Reshaping a minibinder for S-adenosyl-L-homocysteine hydrolase

The target is S-adenosyl-L-homocysteine hydrolase from Aestuariivita, possibly a single domain of it: MNKLLCVIALAFVPHATAAQEPICMPGDQLEAALVDWYGEAPMPETVSSPTSTVRLWASEETGTWTLVTYLIDGTACVLNDGQDLDRSVRGADIIAKLMP

The starting binder is: QKELRKSAAELMKRLMKLFFERAGGSPEAFEKFFEFMSKLLERIKEDPSKFSEEEIEREFEEFMAQ

Modelled complex:
Amino acid sequence: MNKLLCVIALAFVPHATAAQEPICMPGDQLEAALVDWYGEAPMPETVSSPTSTVRLWASEETGTWTLVTYLIDGTACVLNDGQDLDRSVRGADIIAKLMP
Amino acid sequence: QKELRKSAAELMKRLMKLFFERAGGSPEAFEKFFEFMSKLLERIKEDPSKFSEEEIEREFEEFMAQ
């Protein structure tokens, strides 16, 4: 039994699966990946709090999207991502719909 | 062509998730990962007919084993 499994505490997860941990990196690096690798562009609407701003990135060409939160220190994290965005939902409502 | 771009973007999103799951965010590993991904994208752009998810996944596993 390896260390993680000895603790079953991994949950099932053995390990965790890391799919549960958000991807975070300097915001300029994340944005470069969104643009260069996924072809995504920022949608104009945001949802802000005192400590973060959330913005959706999406591509009509690929159909992919990435929901990003930007923290005050310049770190950006992926909150969610997916495909086949429903563009009939408007404005900040689309962000609320895609929040985890 | 749209279908190829969609498949490539989806694959690259999967590789990013796998990298973070396994590497844990080391800055040094992350820089090498970005370089790996940029070279991959360049190859796909140069010759889209050689796009193969199976080959790319194998290259990713070789990259991660380093």

All structures and binding effects described here are predicted by computer, not measured.

Problem: Round 1 makes two substitutions in the binder, E21D and F34L. E21 has no stable contact with the target, while F34 rests against the target's M25, Q29, A33 and W37. How does the pair compare with the template, the best design so far?

Solution: Predicted affinity is much lower. D21 also makes no lasting contact, and L34 reaches only W37. Leucine probably covers too little of this patch, though the two substitutions are not tested separately.

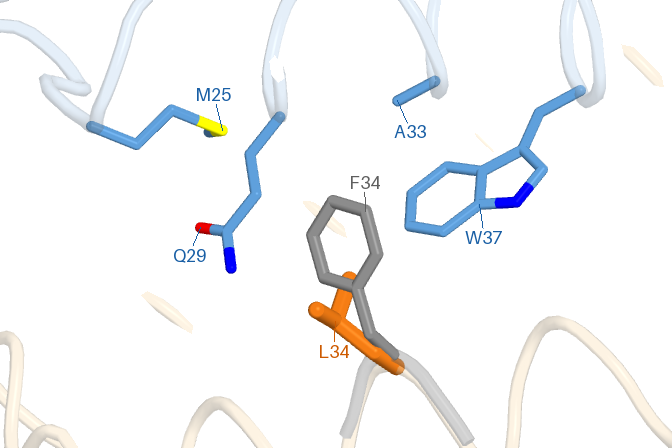
F34L beside the target's M25, Q29, A33 and W37, with the old side chain in gray, the new one in orange and target residues in blue. The close-ups each come from a single predicted structure, whose polar contacts are dashed; the discussion ignores those that don't recur across predictions.

Problem: The binder's K17 forms a salt bridge with the target's D81. What does K17R do?

Solution: Computed binding goes down. Arginine keeps the salt bridge, so the contacts do not explain the loss.

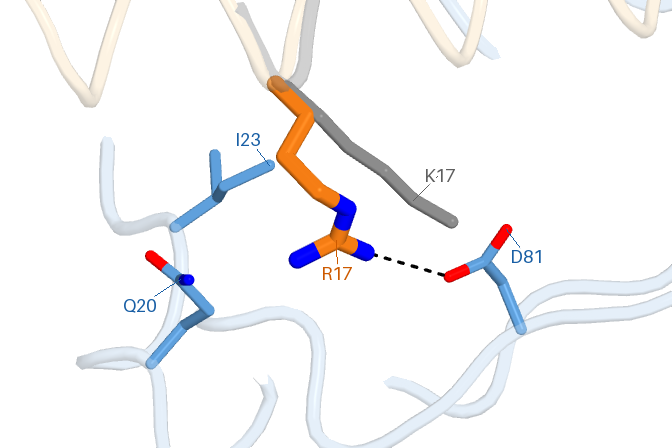
K17R with the target's Q20, I23 and D81.

Problem: Round 3 combines R5T, K13H and M37I. R5 pairs with the target's E61, and the binder's M37 touches the target's W37. K13 lies against the target's Y38, forms salt bridges with E40 and D81, and hydrogen-bonds to T66 and the W65 backbone. What happens?

Solution: The design ranks far worse and cannot be placed reliably on the target. K13H is a likely contributor, since histidine is shorter than lysine and mostly uncharged, but the other substitutions may share the blame.

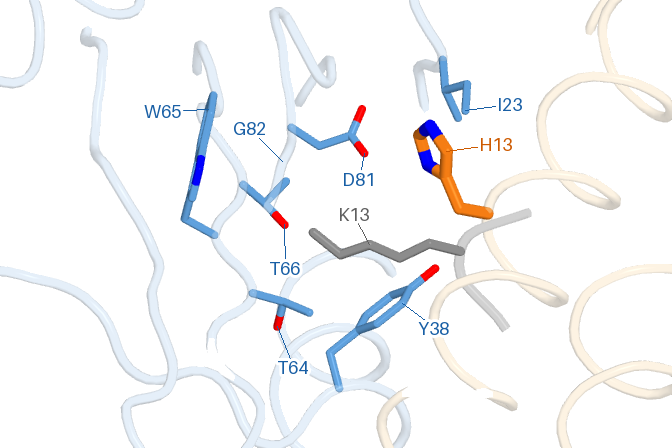
K13H near the target's Y38, W65, T66 and D81.

Problem: The binder's E10 leans on the target's Q83. How does E10D, with the same charge and one carbon fewer, fare?

Solution: It underperforms in silico. D10 hydrogen-bonds to Q83 but no longer packs against it, suggesting that surface contact is worth more here than that bond.

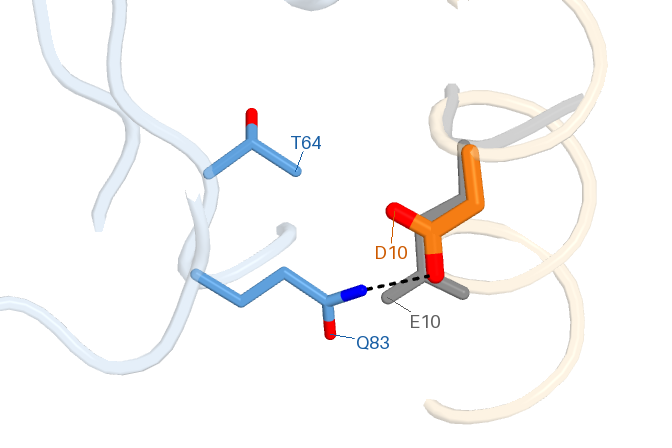
E10D with the target's T64 and Q83.

Problem: Round 5 tries E10R and K13M, changing the binder's contact with the target's Q83 and its lysine between the target's E40 and D81. What is the effect?

Solution: The predicted effect is strongly negative, and the binding mode becomes uncertain. Methionine is about as long as lysine but cannot form salt bridges, which plausibly matters, although R10 may also contribute.

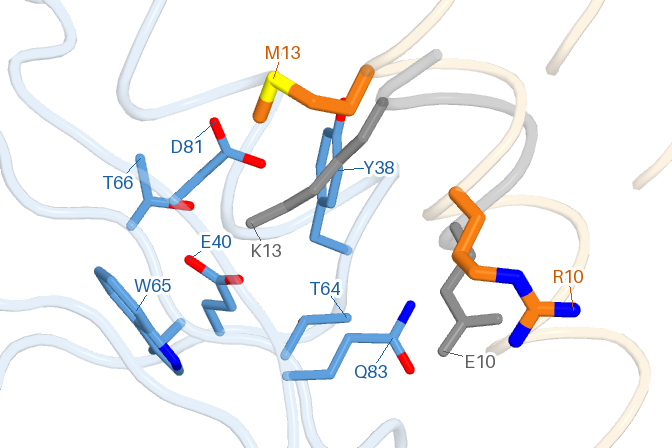
K13M and E10R near the target's Y38, E40, D81 and Q83.

Problem: The binder's M12 sits against the target's aromatic W37 and Y38. What comes of M12I?

Solution: Predicted affinity is far lower, with no dependable model of the complex. Both side chains are hydrophobic, so shape is the likely issue: isoleucine branches next to the backbone and lacks methionine's flexible reach.

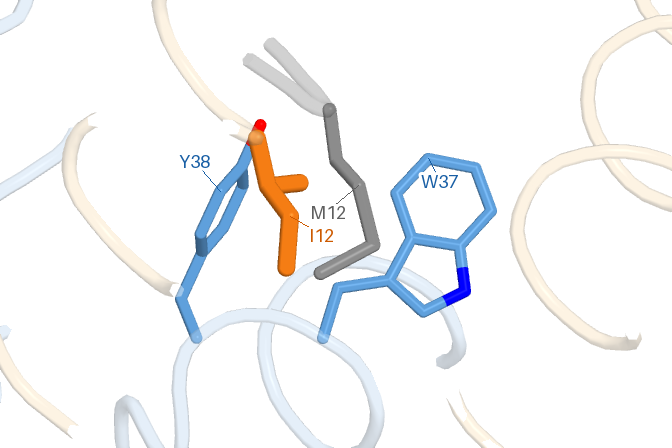
M12I beside the target's W37 and Y38.

Problem: Round 7 pairs E10A with E21K in the binder. E10 contacts the target's Q83, and E21 has no regular partner. Where does this rank?

Solution: It ranks worse. A10 only grazes Q83, and K21 finds no partner. The binder's K13 gains the target's T64, but M12 loses the target's Y38 and F34 loses its M25. As in round 4, a short side chain at position 10 may offer too little surface.

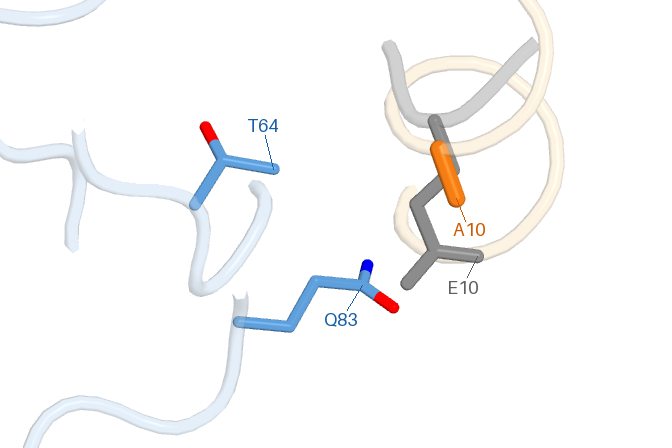
E10A with the target's T64 and Q83.

Problem: The binder's K6 touches the target's T62 and forms a salt bridge with its D84. What does K6R do?

Solution: Computed binding goes up, and K6R enters the template. Arginine keeps both interactions and also lies against the target's Q83. Its broader tip probably covers more of this polar edge.

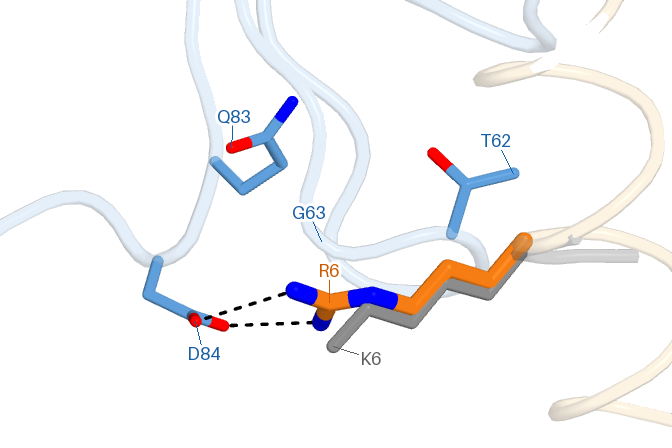
K6R among the target's T62, Q83 and D84.

Problem: Round 9 brings K2D and A9S. The binder's K2 brushes the target's E61, and A9 nestles against the target's Y38 and T62. How does the design respond?

Solution: It underperforms badly in silico, with no trustworthy bound position. D2 may repel the acidic loop around E61, and serine's hydroxyl may be awkward to bury. Either could be responsible.

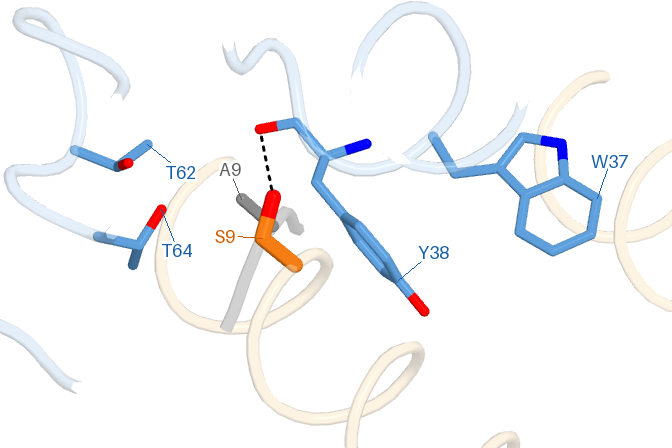
A9S near the target's Y38, T62 and T64.

Problem: Round 10 makes M16L and F30R. The binder's M16 touches the target's I23, M25 and W37, while F30 touches the target's M25 and Q29. What is the result?

Solution: Predicted affinity is higher, and both substitutions join the template. L16 keeps I23 and W37 but lets go of M25. R30 keeps both of the phenylalanine's partners and adds a hydrogen bond to Q29. The binder's K13 also settles against the target's D81, and F20 against its C24. Arginine's mix of hydrocarbon stem and polar tip may suit the spot, but the gain belongs to the pair.

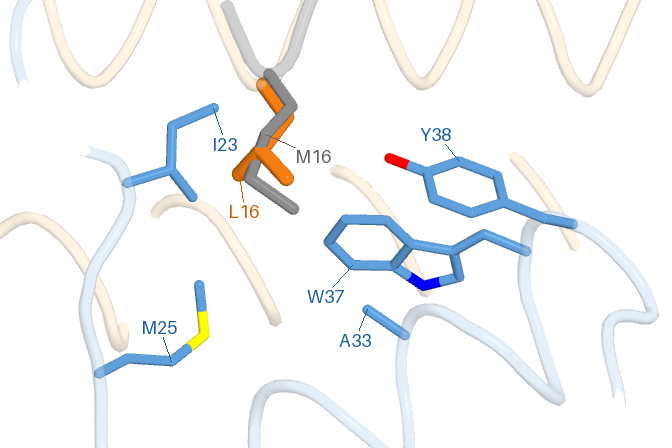
M16L with the target's I23, M25 and W37.

Problem: Next come E21Y, M37L and L41A. The binder's E21 skims the target's own E21, M37 meets the target's W37, and L41 covers the target's D36 and W37. How do they fare?

Solution: The design ranks much worse. Y21 makes no stable contact, and L37 and A41 still touch W37, but D36 is lost. Farther away, the binder's E10 leaves the target's Q83, and K13 loses its salt bridge to the target's D81. Thinner packing around W37 may shift the whole binder.

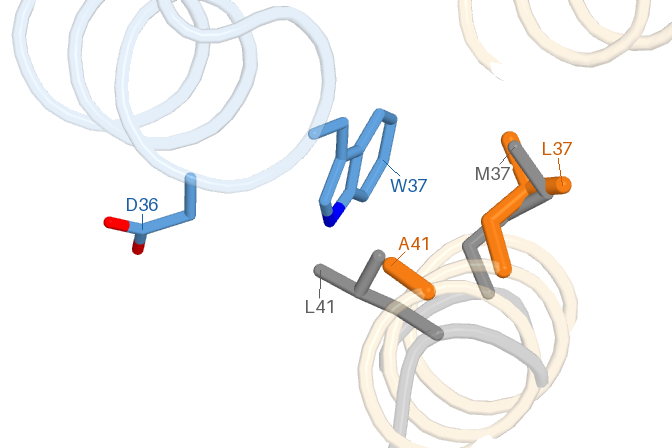
L41A and M37L beside the target's D36 and W37.

Problem: Round 12 puts a charge where the binder's F34 meets the target's M25, Q29, A33 and W37. What does F34K do?

Solution: Computed binding goes down sharply, and the model finds no convincing arrangement. Burying a charge in this mostly nonpolar patch is probably costly.

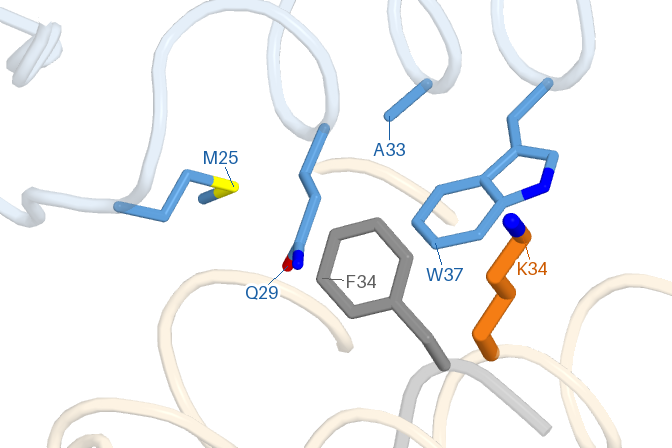
F34K facing the target's M25, Q29, A33 and W37.

Problem: F34Y keeps the binder's ring at that same patch and adds a hydroxyl. How does it compare?

Solution: The predicted effect is strongly negative. Y34 retains the target's A33 and W37 and hydrogen-bonds to its D36, but loses M25 and Q29. The binder's R30 also loses M25, and K13 its salt bridge to the target's D81. The hydroxyl seems to pull the ring out of position.

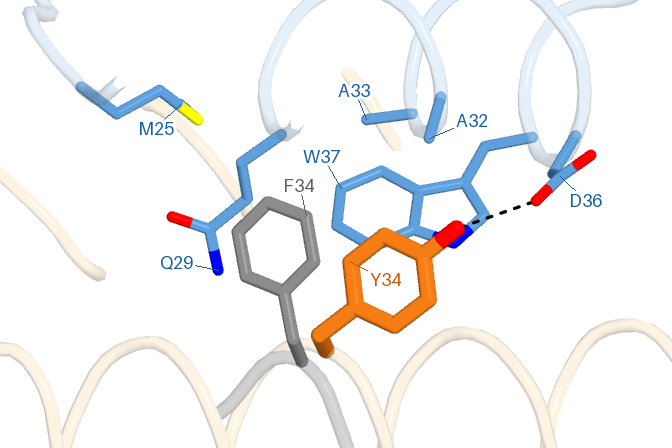
F34Y with the target's M25, Q29, A33, D36 and W37.

Problem: Round 14 combines E10L, S38N and L41K. The binder's E10 now touches and hydrogen-bonds to the target's Q83, S38 has no consistent contact, and L41 lies on the target's D36 and W37. What follows?

Solution: The design outperforms the template in silico, and all three substitutions are kept. L10 rests on the target's T64 and Q83. N38 hydrogen-bonds to W37, while K41 preserves leucine's contacts and hydrogen-bonds to the W37 backbone. The binder's K13 trades packing against the target's D81 for T64, and R5 stops packing against the target's E61. Wider coverage at position 10 and polar bonds around W37 could each help.

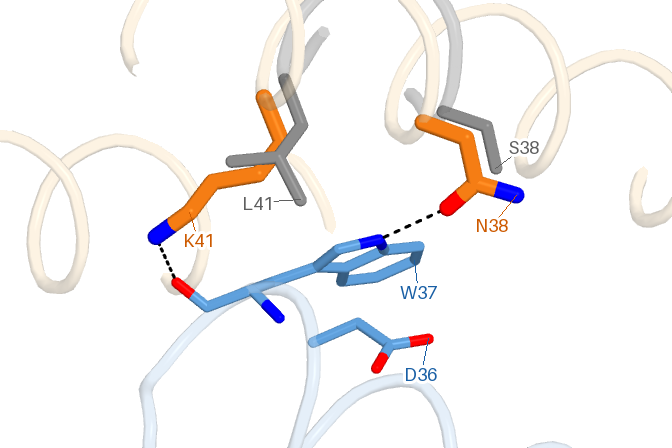
L41K and S38N beside the target's D36 and W37.

Problem: Round 15 makes K2R, A9G and F34M. The binder's K2 now touches the target's E61 and hydrogen-bonds to the E60 backbone. A9 meets the target's Y38 and T62, and F34 fills its patch from M25 to W37. What is the effect?

Solution: Predicted affinity is much lower. R2 and G9 make only glancing contacts, and M34 misses the target's A33. Small gains elsewhere come with the loss of the salt bridge from the binder's K13 to the target's D81. Glycine's tendency to loosen helices and the missing ring are both plausible causes.

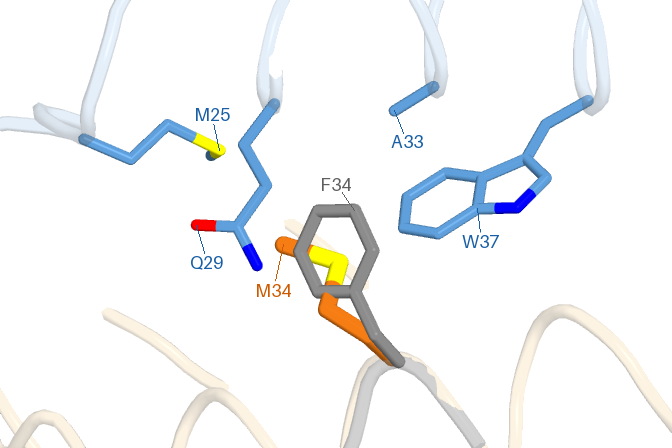
F34M facing the target's M25, Q29, A33 and W37.

Problem: What happens when F34Y comes with N38R? The binder's F34 contacts the target's M25, Q29, A33 and W37, and N38 hydrogen-bonds to that W37.

Solution: The design ranks worse. Y34 holds only Q29 and W37, and R38 hardly reaches W37. The binder's L16 gains contact with the tryptophan, but K41 stops packing against it and the target's D36. Tyrosine again appears to fit less fully than phenylalanine.

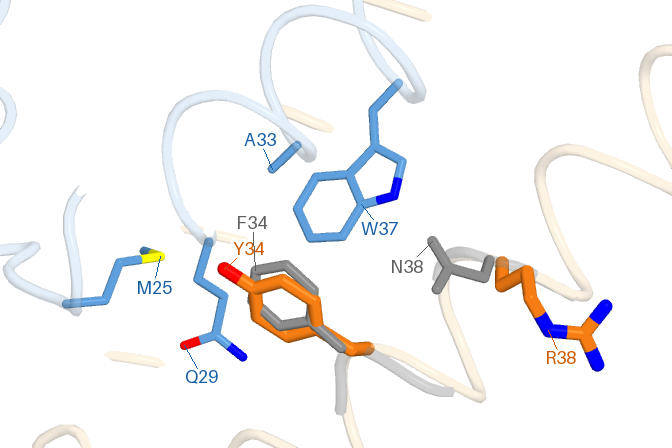
F34Y and N38R near the target's M25, Q29, A33 and W37.

Problem: The binder's F20 lies along the target's I23, C24 and M25. What does the larger ring of F20W do?

Solution: Computed binding is about the same, so the template stays. W20 extends to the target's E21 and P22 and hydrogen-bonds to the P22 backbone. However, the binder's E31 loses a hydrogen bond to the target's Q29, and K41 no longer packs against the target's D36 and W37. The gains and losses may cancel.

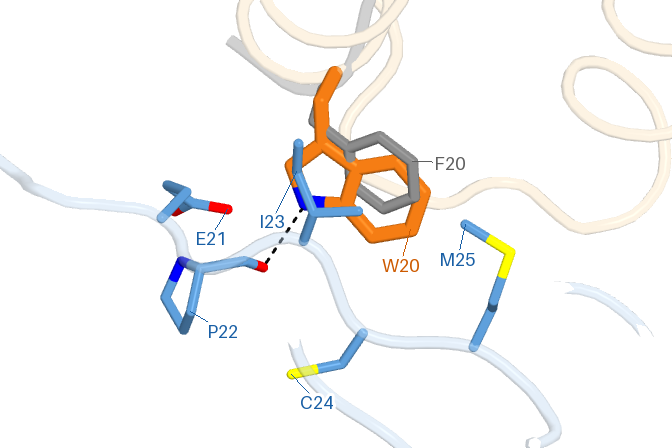
F20W along the target's E21, P22, I23, C24 and M25.

Problem: Round 18 makes F20L, F34L and K41Q. The binder's two rings share the target's M25 and cover its neighbors, while K41 engages the target's D36 and W37. How does this rank?

Solution: It ranks far worse. L20 keeps only the target's I23, and L34 only its Q29 and W37. Q41 stays on D36 and W37, with a hydrogen bond to the D36 backbone. The binder's R30 and E31 lose their hydrogen bonds to Q29. The smaller leucines probably leave the hydrophobic surface underfilled.

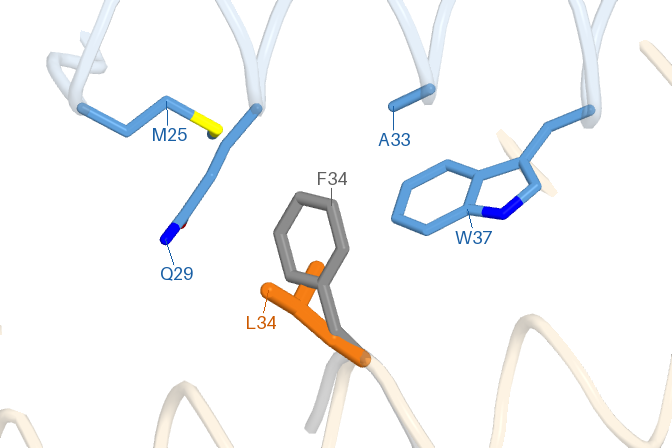
F34L near the target's M25, Q29, A33 and W37.

Problem: Round 19 combines R6K, A9T and K17R. The binder's R6 now touches the target's T62 and hydrogen-bonds to its Q83. A9 meets the target's Y38 and T62, and K17 engages the target's I23 and D81. What is the result?

Solution: Predicted affinity is essentially unchanged, and the template stands. K6 keeps arginine's partners and forms a salt bridge with the target's D84, while R17 matches lysine's contacts. T9 touches Y38 and the target's T64, which the binder's L10 and K13 give up. Rounds 2 and 8 would suggest a loss, so T9 may compensate, but it is not tested alone.

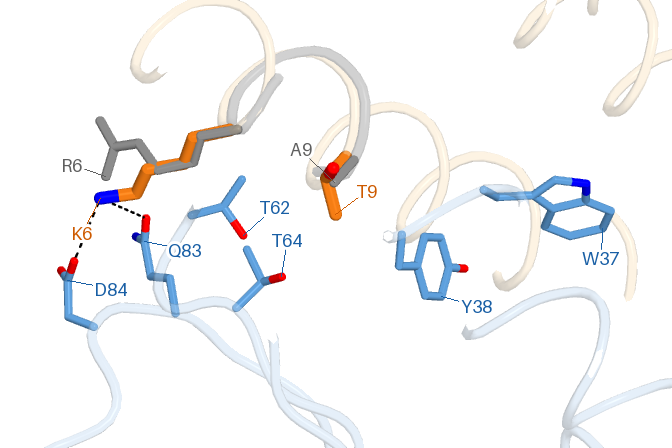
R6K and A9T near the target's Y38, T62, T64, Q83 and D84.

The best design comes from round 14 and carries K6R, E10L, M16L, F30R, S38N and L41K. It ranks far better in silico than the start, with a confidently predicted interface.

Its sequence is: QKELRRSAALLMKRLLKLFFERAGGSPEAREKFFEFMNKLKERIKEDPSKFSEEEIEREFEEFMAQ

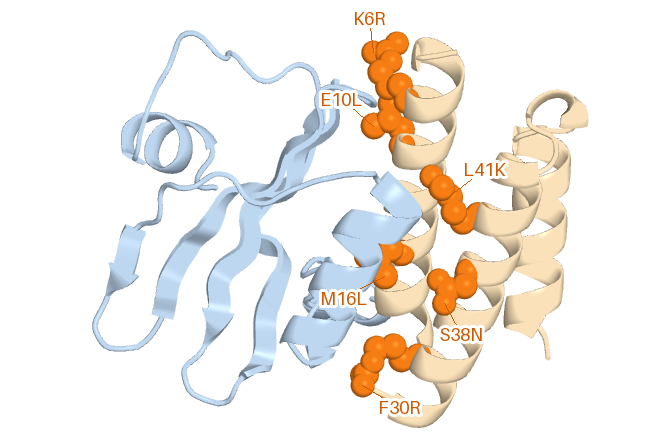
The final complex, with the target in pale blue, the binder in pale orange and side chains that differ from the start as orange spheres.

For this target, the predictions favor hydrophobic packing over its I23, M25 and W37. The binder supplies this with phenylalanine at 34, flexible methionine at 12 and an aromatic ring at 20, supported by L16, F33 and M37. Along the target's acidic side, they favor lysine at binder positions 13 and 17, facing E40 and D81, and arginine at 6, by T62 and Q83.

At the binder's rim, the predictions favor side chains that pack or hydrogen-bond closely: L10 at the target's T64 and Q83, R30 at its Q29, and N38 and K41 at its W37, though these were only tested in combinations. They argue against replacing the binder's F34 or K13, putting isoleucine at 12, shortening position 10, or accepting a new hydrogen bond at the cost of good packing.